A helical protein surface that mixes acidic side chains with exposed hydrophobic ones poses a chemical problem: a binder must cover the nonpolar patches without stranding charges away from water. The target here is a type II toxin-antitoxin mRNA interferase toxin of the RelE/StbE family from Roseateles aquatilis, and the binder is a nanobody.

Target sequence: MPAPRSVEWEESAEDLLAEILWRIRCDNEIAAERLNDDILSKLSIAACFPALYRESRRIEGAREIVVRPNFFVVYQVMPATIRVIDVVHARRDWPNPPAPSH

Starting nanobody: QVQLQESGGGLVQAGGSLRLSCAASGRTSSTFIAGWFRQAPGTEREFVAAIYVRKGITYYADSVKGRFTISIDKAKNTVYLQMNSLKPEDTAVYYCAASEGVRDLFHFVYWGQGTQVTVSS

Modelled complex:
């Protein structure tokens, strides 16, 4: 029985996530934990259903998960994994986040 | 897979300084975030400081900002907490902690045994 895809992270995407979440933690630990849990949960879903989330307009062949109106994750579908390649947090554009597609 | 051992605790007068060390051994290359927590009797364990190992980015609790400095010596696999301008309120057992990745960003998996810091007035 084939295993579901696993989640792997580009080093730059890991760095961005850690920096963003720990900065949020300094102001609101509960919000940071909820955001991290939501990110990991949605990536787990994407590993099972790689085409569930919208295609990226920024990177051909990539897909985007809108986790919050101002926070989305970019991943590529690989043969055995999904690969997280970017994390976007639009702090400066807080009434104009990227529009959710679903 | 990672073992953590704290040292450098002790008795110090208010206004004094102390440096804690946390020596890491085992599979230390997987360490993602390292940090310090503290617990006084009858209280919940409280975050003190953390360092993102790969980039050296540091984070502090408001109660210690400007007084404490976390740092890392990767060659020695050792994390330090420099504590200056100590107050009696800093009296606690200090614990070193480490996480291995984004799954454990806020749920540190590895913990030391703790080292007592006592600040007398």
């Amino acid at each position: 029985m084939p295993a579901p895809r696993s989640v792997e992270w580009e080093e730059s995407a890991e760095d961005l996530l850690a920096e963003i979440l720990w900065r949020i933690r300094c102001d609101n630990e509960i919000a940071a934990e909820r955001l991290n849990d939501d990110i990991l949960s949605k990536l787990s879903i994407a590993a099972c259903f790689p085409a569930l989330y919208r295609e990226s307009r920024r990177i051909e062949g990539a897909r985007e998960i809108v986790v919050r109106p101002n926070f989305f994750v970019v991943y590529q579908v690989m043969p055995a994994t999904i690969r997280v390649i970017d994390v976007v947090h639009a702090r400066r554009d807080w009434p104009n986040p990227p529009a959710p597609s679903h | 897979q990672v073992q953590l051992q704290e040292s450098g605790g002790g008795l110090v007068q208010a206004g004094g300084s102390l440096r804690l060390s946390c020596a890491a051994s085992g599979r230390t290359s997987s360490t993602f975030i390292a940090g310090w927590f503290r617990q006084a009797p009858g209280t919940e364990r409280e975050f003190v400081a953390a360092i993102y190992v790969r980039k050296g980015i540091t984070y502090y609790a408001d109660s210690v900002k400007g007084r404490f400095t976390i740092s890392i010596d990767k060659a020695k696999n050792t994390v330090y907490l420099q504590m200056n301008s100590l107050k009696p309120e800093d009296t606690a057992v200090y614990y070193c902690a480490a996480s291995e990745g984004v799954r454990d960003l806020f749920h540190f998996v590895y913990w030391g045994q703790g080292t007592q810091v006592t600040v007398s007035s």

All structures, and all verdicts on whether binding rises, falls or holds, are computed rather than measured. Numbering is sequential along each chain, with no antibody scheme. Each variant is built from and compared with the current lead, initially the starting nanobody.

## Variant 1

Q: What does Ile57→Leu do in CDR2?

A: Predicted binding is improved, and this becomes the current lead. Leu57 keeps isoleucine's contact with target Glu19 and also reaches Trp22, perhaps because it branches farther from the backbone. That tryptophan gains packing from binder Tyr52 and a backbone hydrogen bond from Thr58, while losing Phe47 and Ala50.

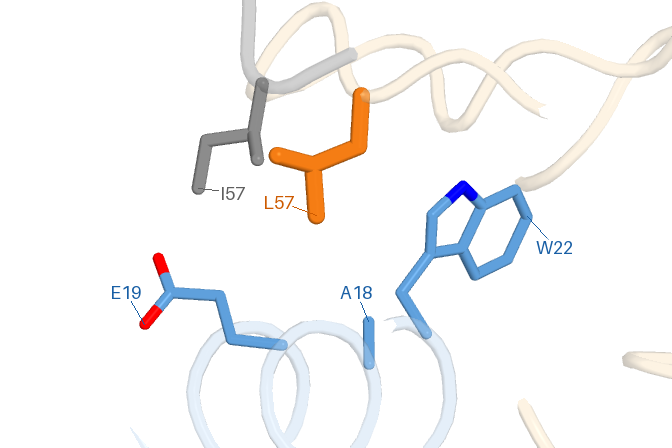
Ile57→Leu, with the old side chain gray, the new one orange, and target Ala18, Glu19 and Trp22 blue. These views use one predicted model apiece and draw its polar contacts as dashes; a bond that most other predictions lack is treated as absent in the text.

## Variant 2

Q: How does Val102→Phe in CDR3 fare?

A: It is computed to be strongly unfavorable. Both side chains lie against target Trp9, Glu14 and Leu17, but the backbone hydrogen bond to Asn36 disappears, as does binder His107's bond to target Glu33. The bulky ring probably displaces the loop.

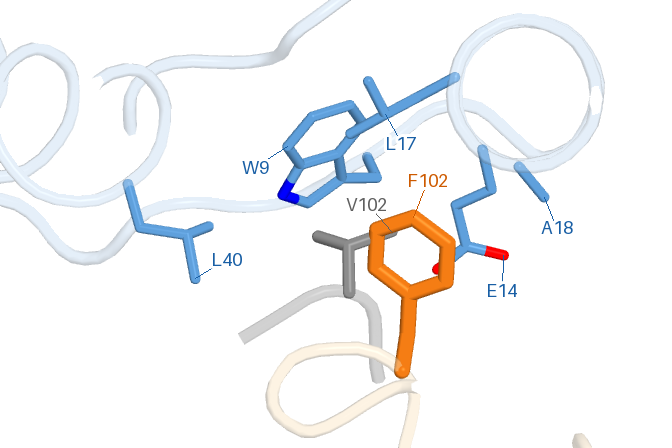
Val102→Phe among target Trp9, Glu14 and Leu17.

## Variant 3

Q: What follows when Tyr59→Phe removes a hydroxyl from CDR2?

A: Predicted binding is reduced. The ring still meets target Arg25 and Cys26 but leaves Trp22, which also loses its hydrogen bond to binder Thr58. A looser hold on the tryptophan may be the cost.

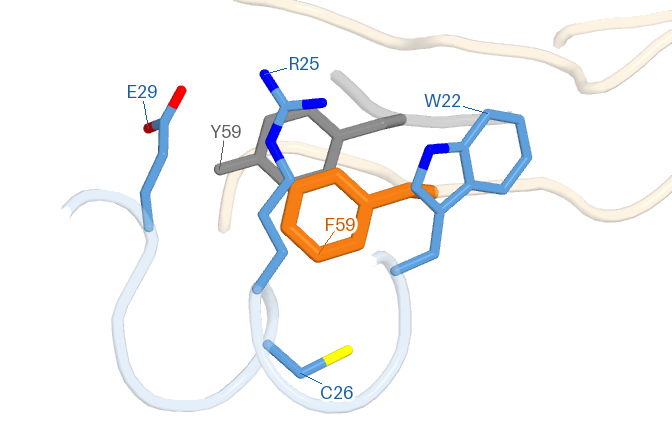
Tyr59→Phe near target Trp22, Arg25 and Cys26.

## Variant 4

Q: What is the effect of Tyr52→Ile/Tyr59→Phe, both in CDR2?

A: The predicted effect is strongly positive, and both replacements are kept. Ile52 gives up tyrosine's hydrogen bond to target Asp15 and its packing on Asp15 and Trp22, settling against Ala18 and Glu19. Phe59 trades target Arg25 and Cys26 for Arg23 while holding Trp22, which binder Phe47 and Ala50 touch again. Since Phe59 alone is unfavorable, the gain appears to depend on Ile52, whose smaller size may let the surfaces fit more closely.

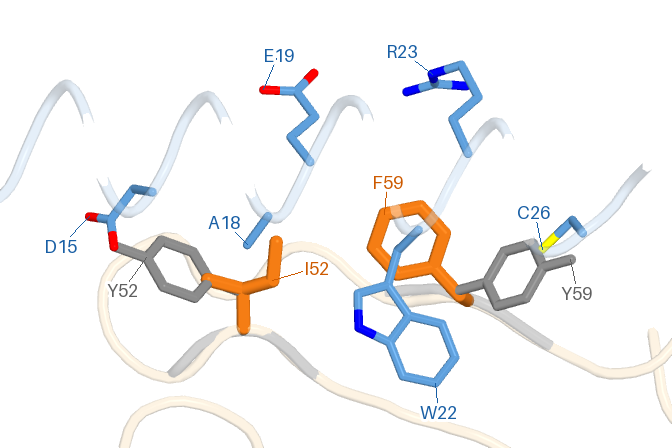
Tyr52→Ile/Tyr59→Phe near target Ala18, Glu19, Trp22 and Arg23, with the old binder overlaid on the new pose.

## Variant 5

Q: How does Lys55→Phe/Gly101→Lys/Leu105→Arg, spanning CDR2 and CDR3, compare?

A: It is a far poorer predicted binder, with no reliable bound arrangement. In the current lead, Lys55 forms a salt bridge with target Glu19, Gly101 grazes Glu14, and Leu105 covers Ala18, Leu21 and Trp22. Placing a charge on that nonpolar patch is a plausible cause, though it is not isolated.

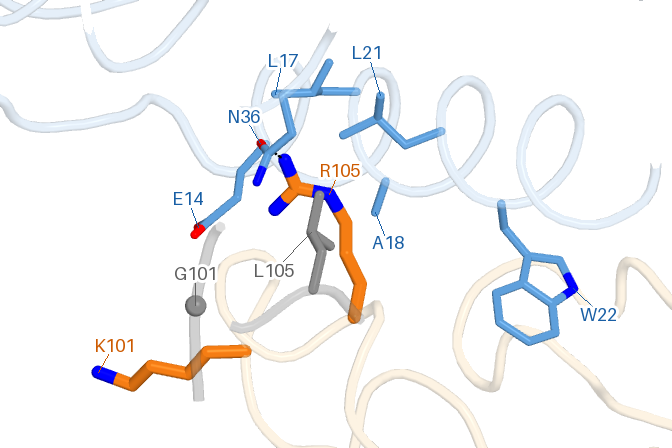
Gly101→Lys/Leu105→Arg beside target Glu14, Ala18, Leu21 and Trp22.

## Variant 6

Q: What comes of Arg54→Lys/Leu57→Ile in CDR2?

A: Predicted binding is greatly reduced. Arg54 forms salt bridges with target Glu11, Glu14 and Asp15, whereas lysine, with fewer hydrogen-bond donors, keeps only Glu11. Ile57 still touches target Glu19 but undoes an earlier gain, so both replacements may contribute.

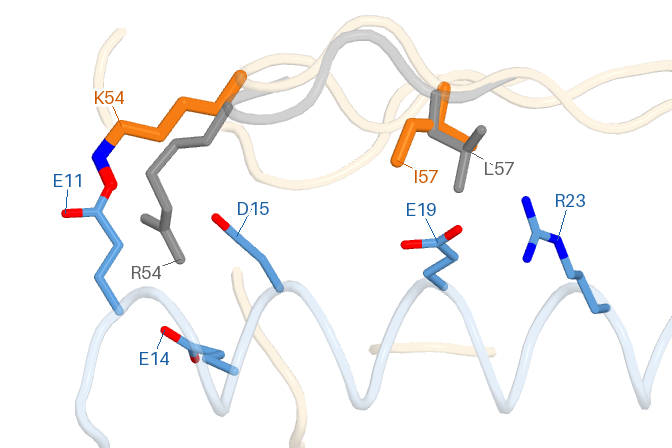
Arg54→Lys/Leu57→Ile with target Glu11, Glu14, Asp15 and Glu19.

## Variant 7

Q: What does Phe32→Leu/Arg54→Asn do across CDR1 and CDR2?

A: Predicted binding is essentially unchanged, and the current lead stays. Asn54 replaces the salt bridges with hydrogen bonds to target Glu11 and Asp15. Leu32 keeps target Glu14 and Ala18 and adds Asp15. A positive charge at binder position 54 thus seems dispensable, at least alongside Leu32.

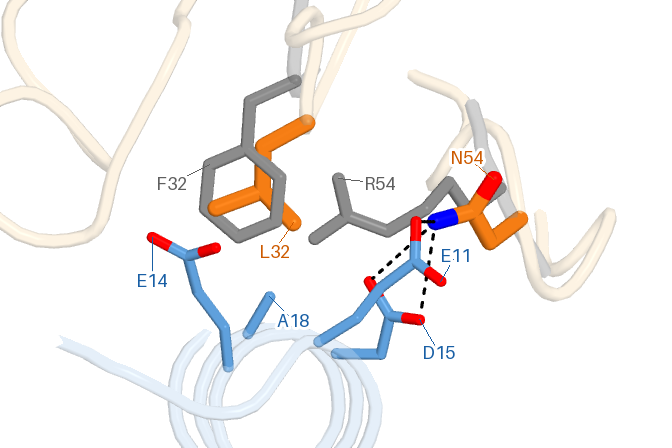
Phe32→Leu/Arg54→Asn near target Glu11, Glu14, Asp15 and Ala18.

## Variant 8

Q: How does CDR2 respond to Ile52→Arg/Lys55→His/Leu57→Tyr?

A: The predicted effect is strongly negative, and the complex cannot be modelled with confidence. The replaced residues cover target Asp15, Ala18 and Glu19. Despite the nearby acids, arginine may be too long for Ile52's space, although either new ring could also interfere.

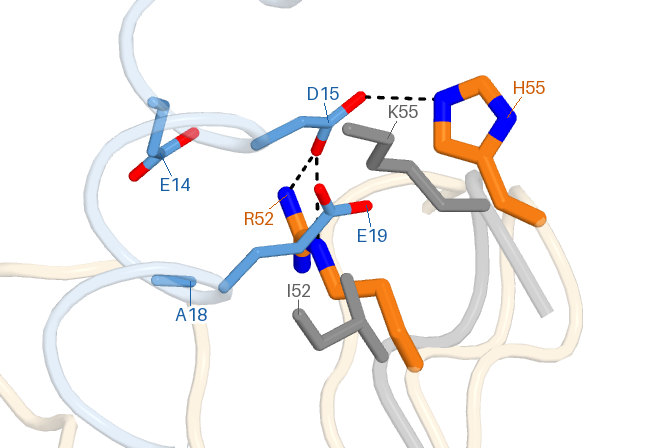
Ile52→Arg/Lys55→His beside target Asp15, Ala18 and Glu19.

## Variant 9

Q: What about Phe59→Tyr/Phe106→Pro/Phe108→Lys, in CDR2 and CDR3?

A: The set is computed to be highly unfavorable, leaving no trustworthy pose. In the current lead, Phe106 spans target Leu21, Trp22, Arg25, Ala32 and Glu33, and the other two phenylalanines also touch Trp22. Removing two rings probably strips away much of this packing, and proline may distort the loop.

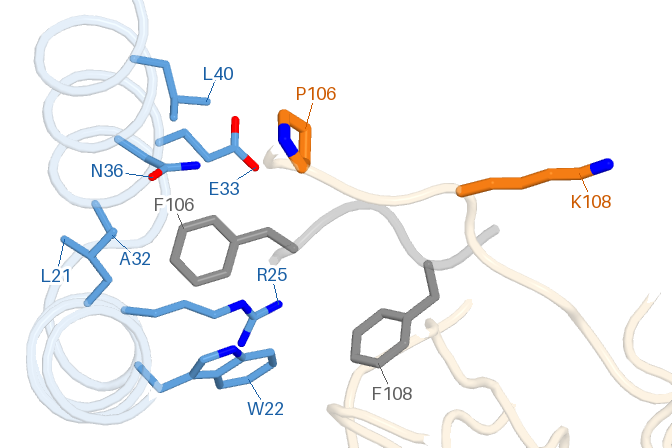
Phe106→Pro/Phe108→Lys overlaid on the earlier pose, near target Leu21, Trp22 and Arg25.

## Variant 10

Q: What comes of Phe32→Leu/Ile33→Ser/Ser99→Ala, in CDR1 and CDR3?

A: This is a better predicted binder and becomes the current lead. Leu32 adds contact with target Asp15, and Ser33 hydrogen-bonds to target Trp22 where isoleucine only packed. Binder position 99 has no lasting contact either way. Nearby, binder Val102 gains a backbone bond to target Glu14, which loses its salt bridge with Arg54, and Leu105's backbone bond moves from target Trp22 to Arg25. The new bonds may help, but no single replacement can be credited.

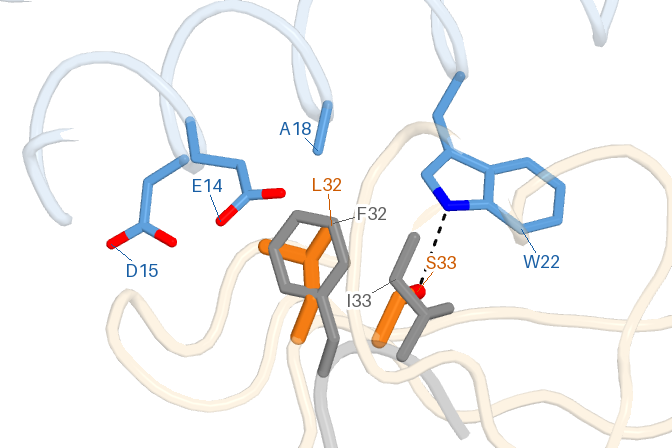
Phe32→Leu/Ile33→Ser with target Glu14, Asp15, Ala18 and Trp22.

## Variant 11

Q: How does Ala34→Val/Gly101→Ser, in CDR1 and CDR3, fare?

A: The predicted effect is about neutral, and neither replacement is kept. Before and after, binder position 34 makes no stable contact and 101 only brushes target Glu14. Binder Arg103 gains packing against target Leu40, to no evident benefit.

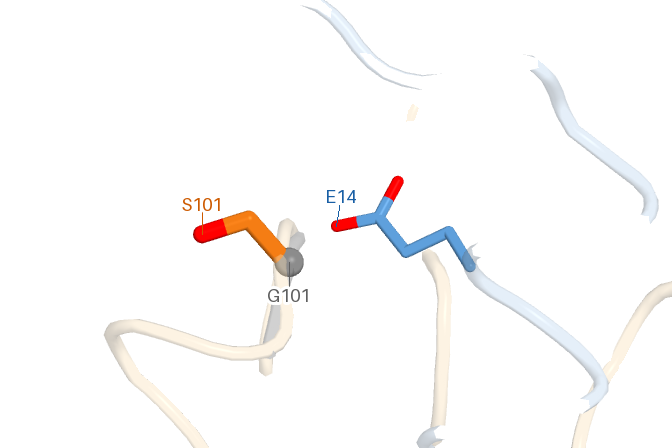
Gly101→Ser beside target Glu14.

## Variant 12

Q: What does Thr31→Ile/Gly101→Ser/Arg103→Ala do in the same loops?

A: Predicted binding is roughly unchanged, so the current lead stands. Binder position 31 has no steady partner, Ser101 skims target Glu14, and Ala103 grazes target Leu40, as arginine does, along with Asn36. These positions appear peripheral.

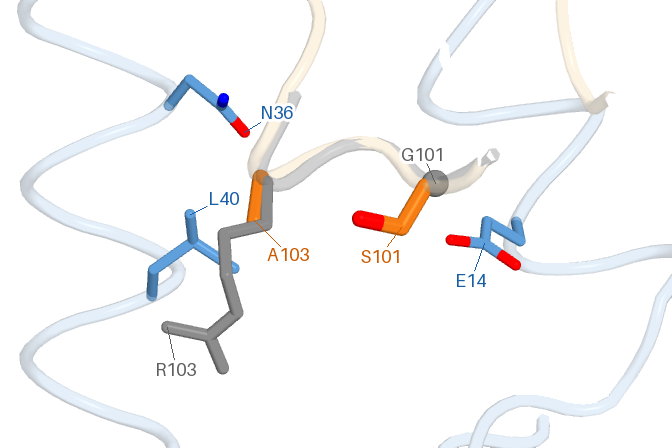
Gly101→Ser/Arg103→Ala near target Glu14, Asn36 and Leu40.

## Variant 13

Q: What follows from Ile52→Lys/Val102→Ser, in CDR2 and CDR3?

A: Predicted binding is sharply reduced, and no dependable complex emerges. In the current lead, Ile52 rests on target Asp15, Ala18, Glu19 and Trp22, and Val102 on Trp9, Glu14, Leu17 and Ala18. Charged or polar side chains probably cover these patches poorly, since they are costly to remove from water.

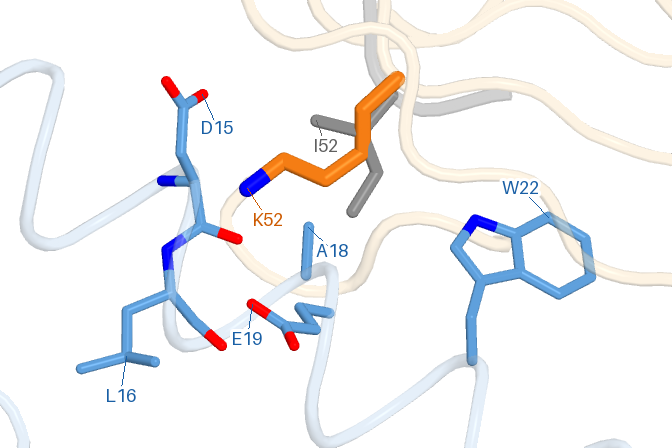
Ile52→Lys overlaid on the earlier pose, near target Asp15, Ala18, Glu19 and Trp22.

## Variant 14

Q: How does Leu32→Phe/Phe59→Tyr/His107→Asn, one replacement per CDR, compare?

A: It is a much poorer predicted binder. Phe32 loses target Asp15, Tyr59 loses target Arg23, and Asn107 lacks histidine's hydrogen bond to target Glu33. The bonds from binder Ser33 to target Trp22 and from Leu105 to Arg25 also vanish, suggesting a wider shift in fit.

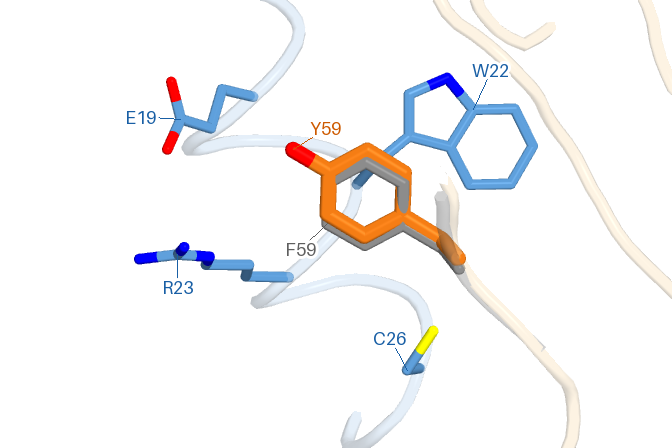
Phe59→Tyr with target Glu19, Trp22 and Arg23.

## Variant 15

Q: What is the effect of Ile52→Leu/Leu105→Val, in CDR2 and CDR3?

A: The predicted effect is negative. Leu52 keeps target Ala18 and Glu19 but loses Asp15 and Trp22. The shorter Val105 holds only target Trp22, giving up Ala18, Leu21 and the backbone bond to Arg25. Both remain hydrophobic, so shape and reach seem to matter too.

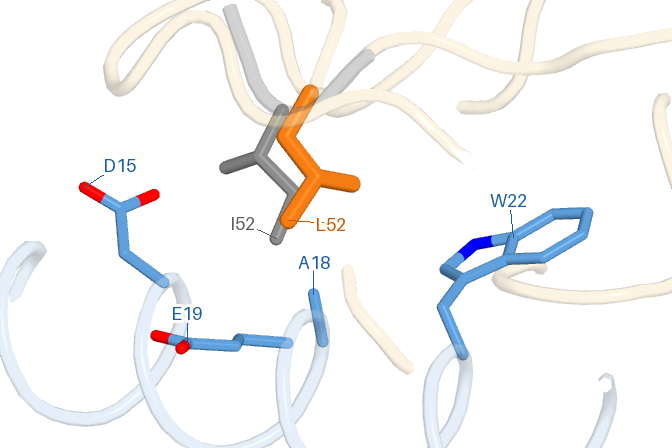
Ile52→Leu among target Asp15, Ala18, Glu19 and Trp22.

## Variant 16

Q: What about Leu32→Phe/Ile52→Thr, in CDR1 and CDR2?

A: The pair is computed to be very unfavorable. Phe32 retains leucine's partners, but the small, polar Thr52 keeps none of isoleucine's, and binder Ser33 loses its bond to target Trp22. Lost packing at position 52 is a likely cause, though Phe32 may share the blame.

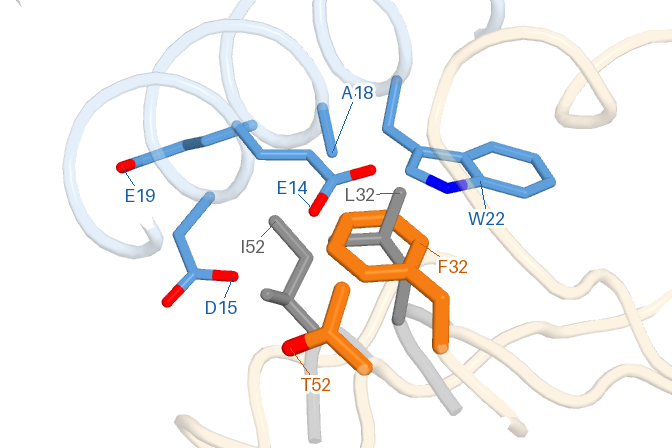
Leu32→Phe/Ile52→Thr near target Asp15, Ala18, Glu19 and Trp22.

## Variant 17

Q: How does Thr31→Ile/Arg103→Ala/His107→Asn fare in CDR1 and CDR3?

A: Predicted binding is about the same, and the current lead stays. Binder position 31 still lacks a stable contact, and 103 still brushes target Leu40. Asn107 drops the hydrogen bond to target Glu33 without apparent cost.

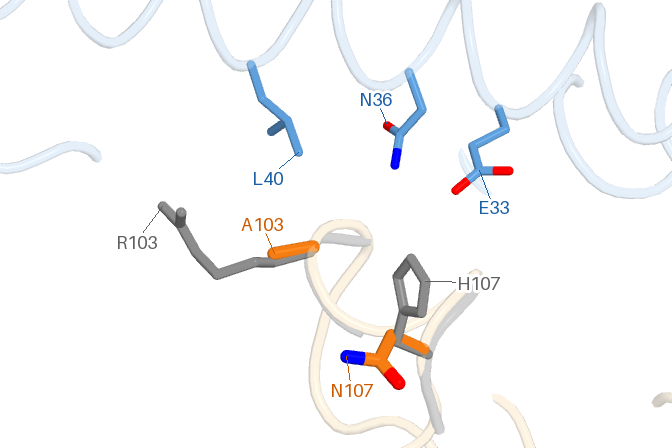
Arg103→Ala/His107→Asn beside target Glu33, Asn36 and Leu40.

## Variant 18

Q: What does His107→Asn in CDR3 do alone?

A: It is computed to be about neutral and is not kept. The lost bond to target Glu33 seems to be worth little, perhaps because water can replace it. This points to Leu32→Phe, Phe59→Tyr or both as the problem in variant 14.

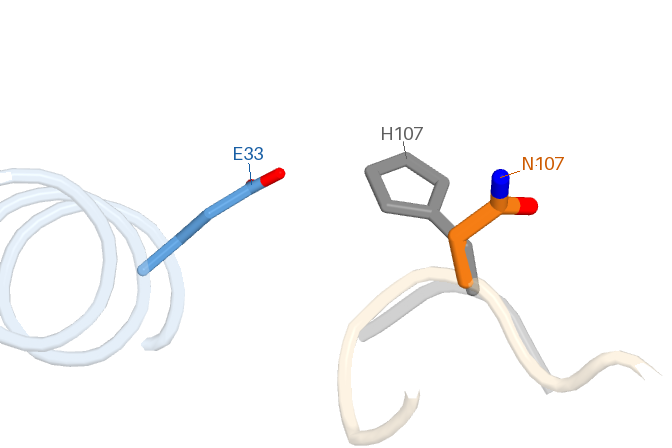
His107→Asn beside target Glu33.

## Variant 19

Q: What comes of Ile52→Val/Arg54→Glu/Phe59→Leu in CDR2?

A: The predicted effect is strongly negative, and the binder's placement is uncertain. Glu54 puts a negative charge where arginine pairs with target Glu11 and Asp15, while the other replacements shrink side chains that cover Glu19 and Trp22. Repulsion and thinner packing may both contribute.

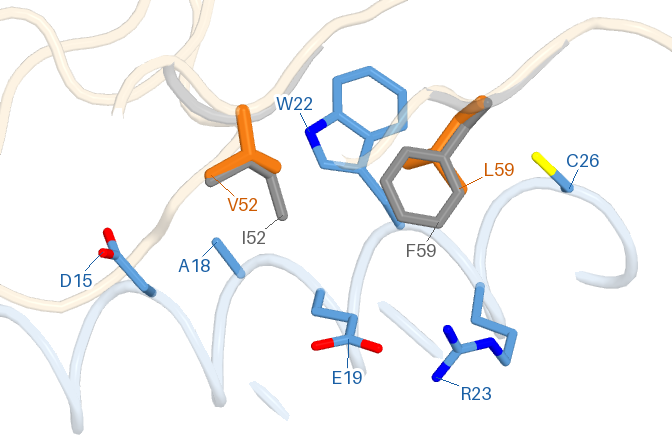
Ile52→Val/Phe59→Leu overlaid on the earlier pose, near target Glu19, Trp22 and Arg23.

## What the target wants

The best design overall is variant 10, a far better predicted binder than the start. It carries Phe32→Leu/Ile33→Ser/Tyr52→Ile/Ile57→Leu/Tyr59→Phe/Ser99→Ala, and its interface is modelled with confidence.

Final nanobody: QVQLQESGGGLVQAGGSLRLSCAASGRTSSTLSAGWFRQAPGTEREFVAAIIVRKGLTFYADSVKGRFTISIDKAKNTVYLQMNSLKPEDTAVYYCAAAEGVRDLFHFVYWGQGTQVTVSS

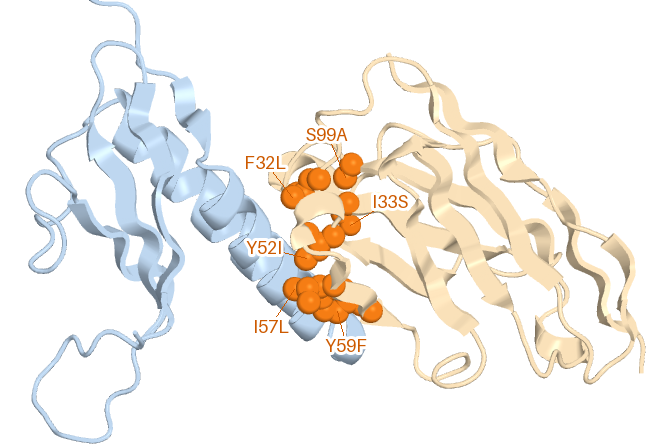
The final complex, with the target pale blue, the binder pale orange and side chains that differ from the start as orange spheres.

The predictions favor closely fitted hydrophobic cover over target Ala18, Leu21 and Trp22. The binder supplies it through aliphatic Ile52 and Leu105 and aromatic Phe47, Phe59, Phe106 and Phe108, with Leu57 alongside on target Glu19. Phe59 is favored only together with Ile52. Compact Val102 suits the patch at target Trp9 and Leu17, while Leu32 and the hydrogen-bonding Ser33 are supported as a set with Ala99. Binder position 54 appears to want a donor that engages both target Glu11 and Asp15, as arginine or asparagine does.

Binder positions 31, 34, 103 and 107 tolerate the replacements tried, and 101 accepts serine. The predictions argue against a large ring at 102. On the less direct evidence of combined replacements, they also disfavor charge or reduced size at 52 and 105, serine at 102, lysine or glutamate at 54, and removal of the rings at 106 and 108.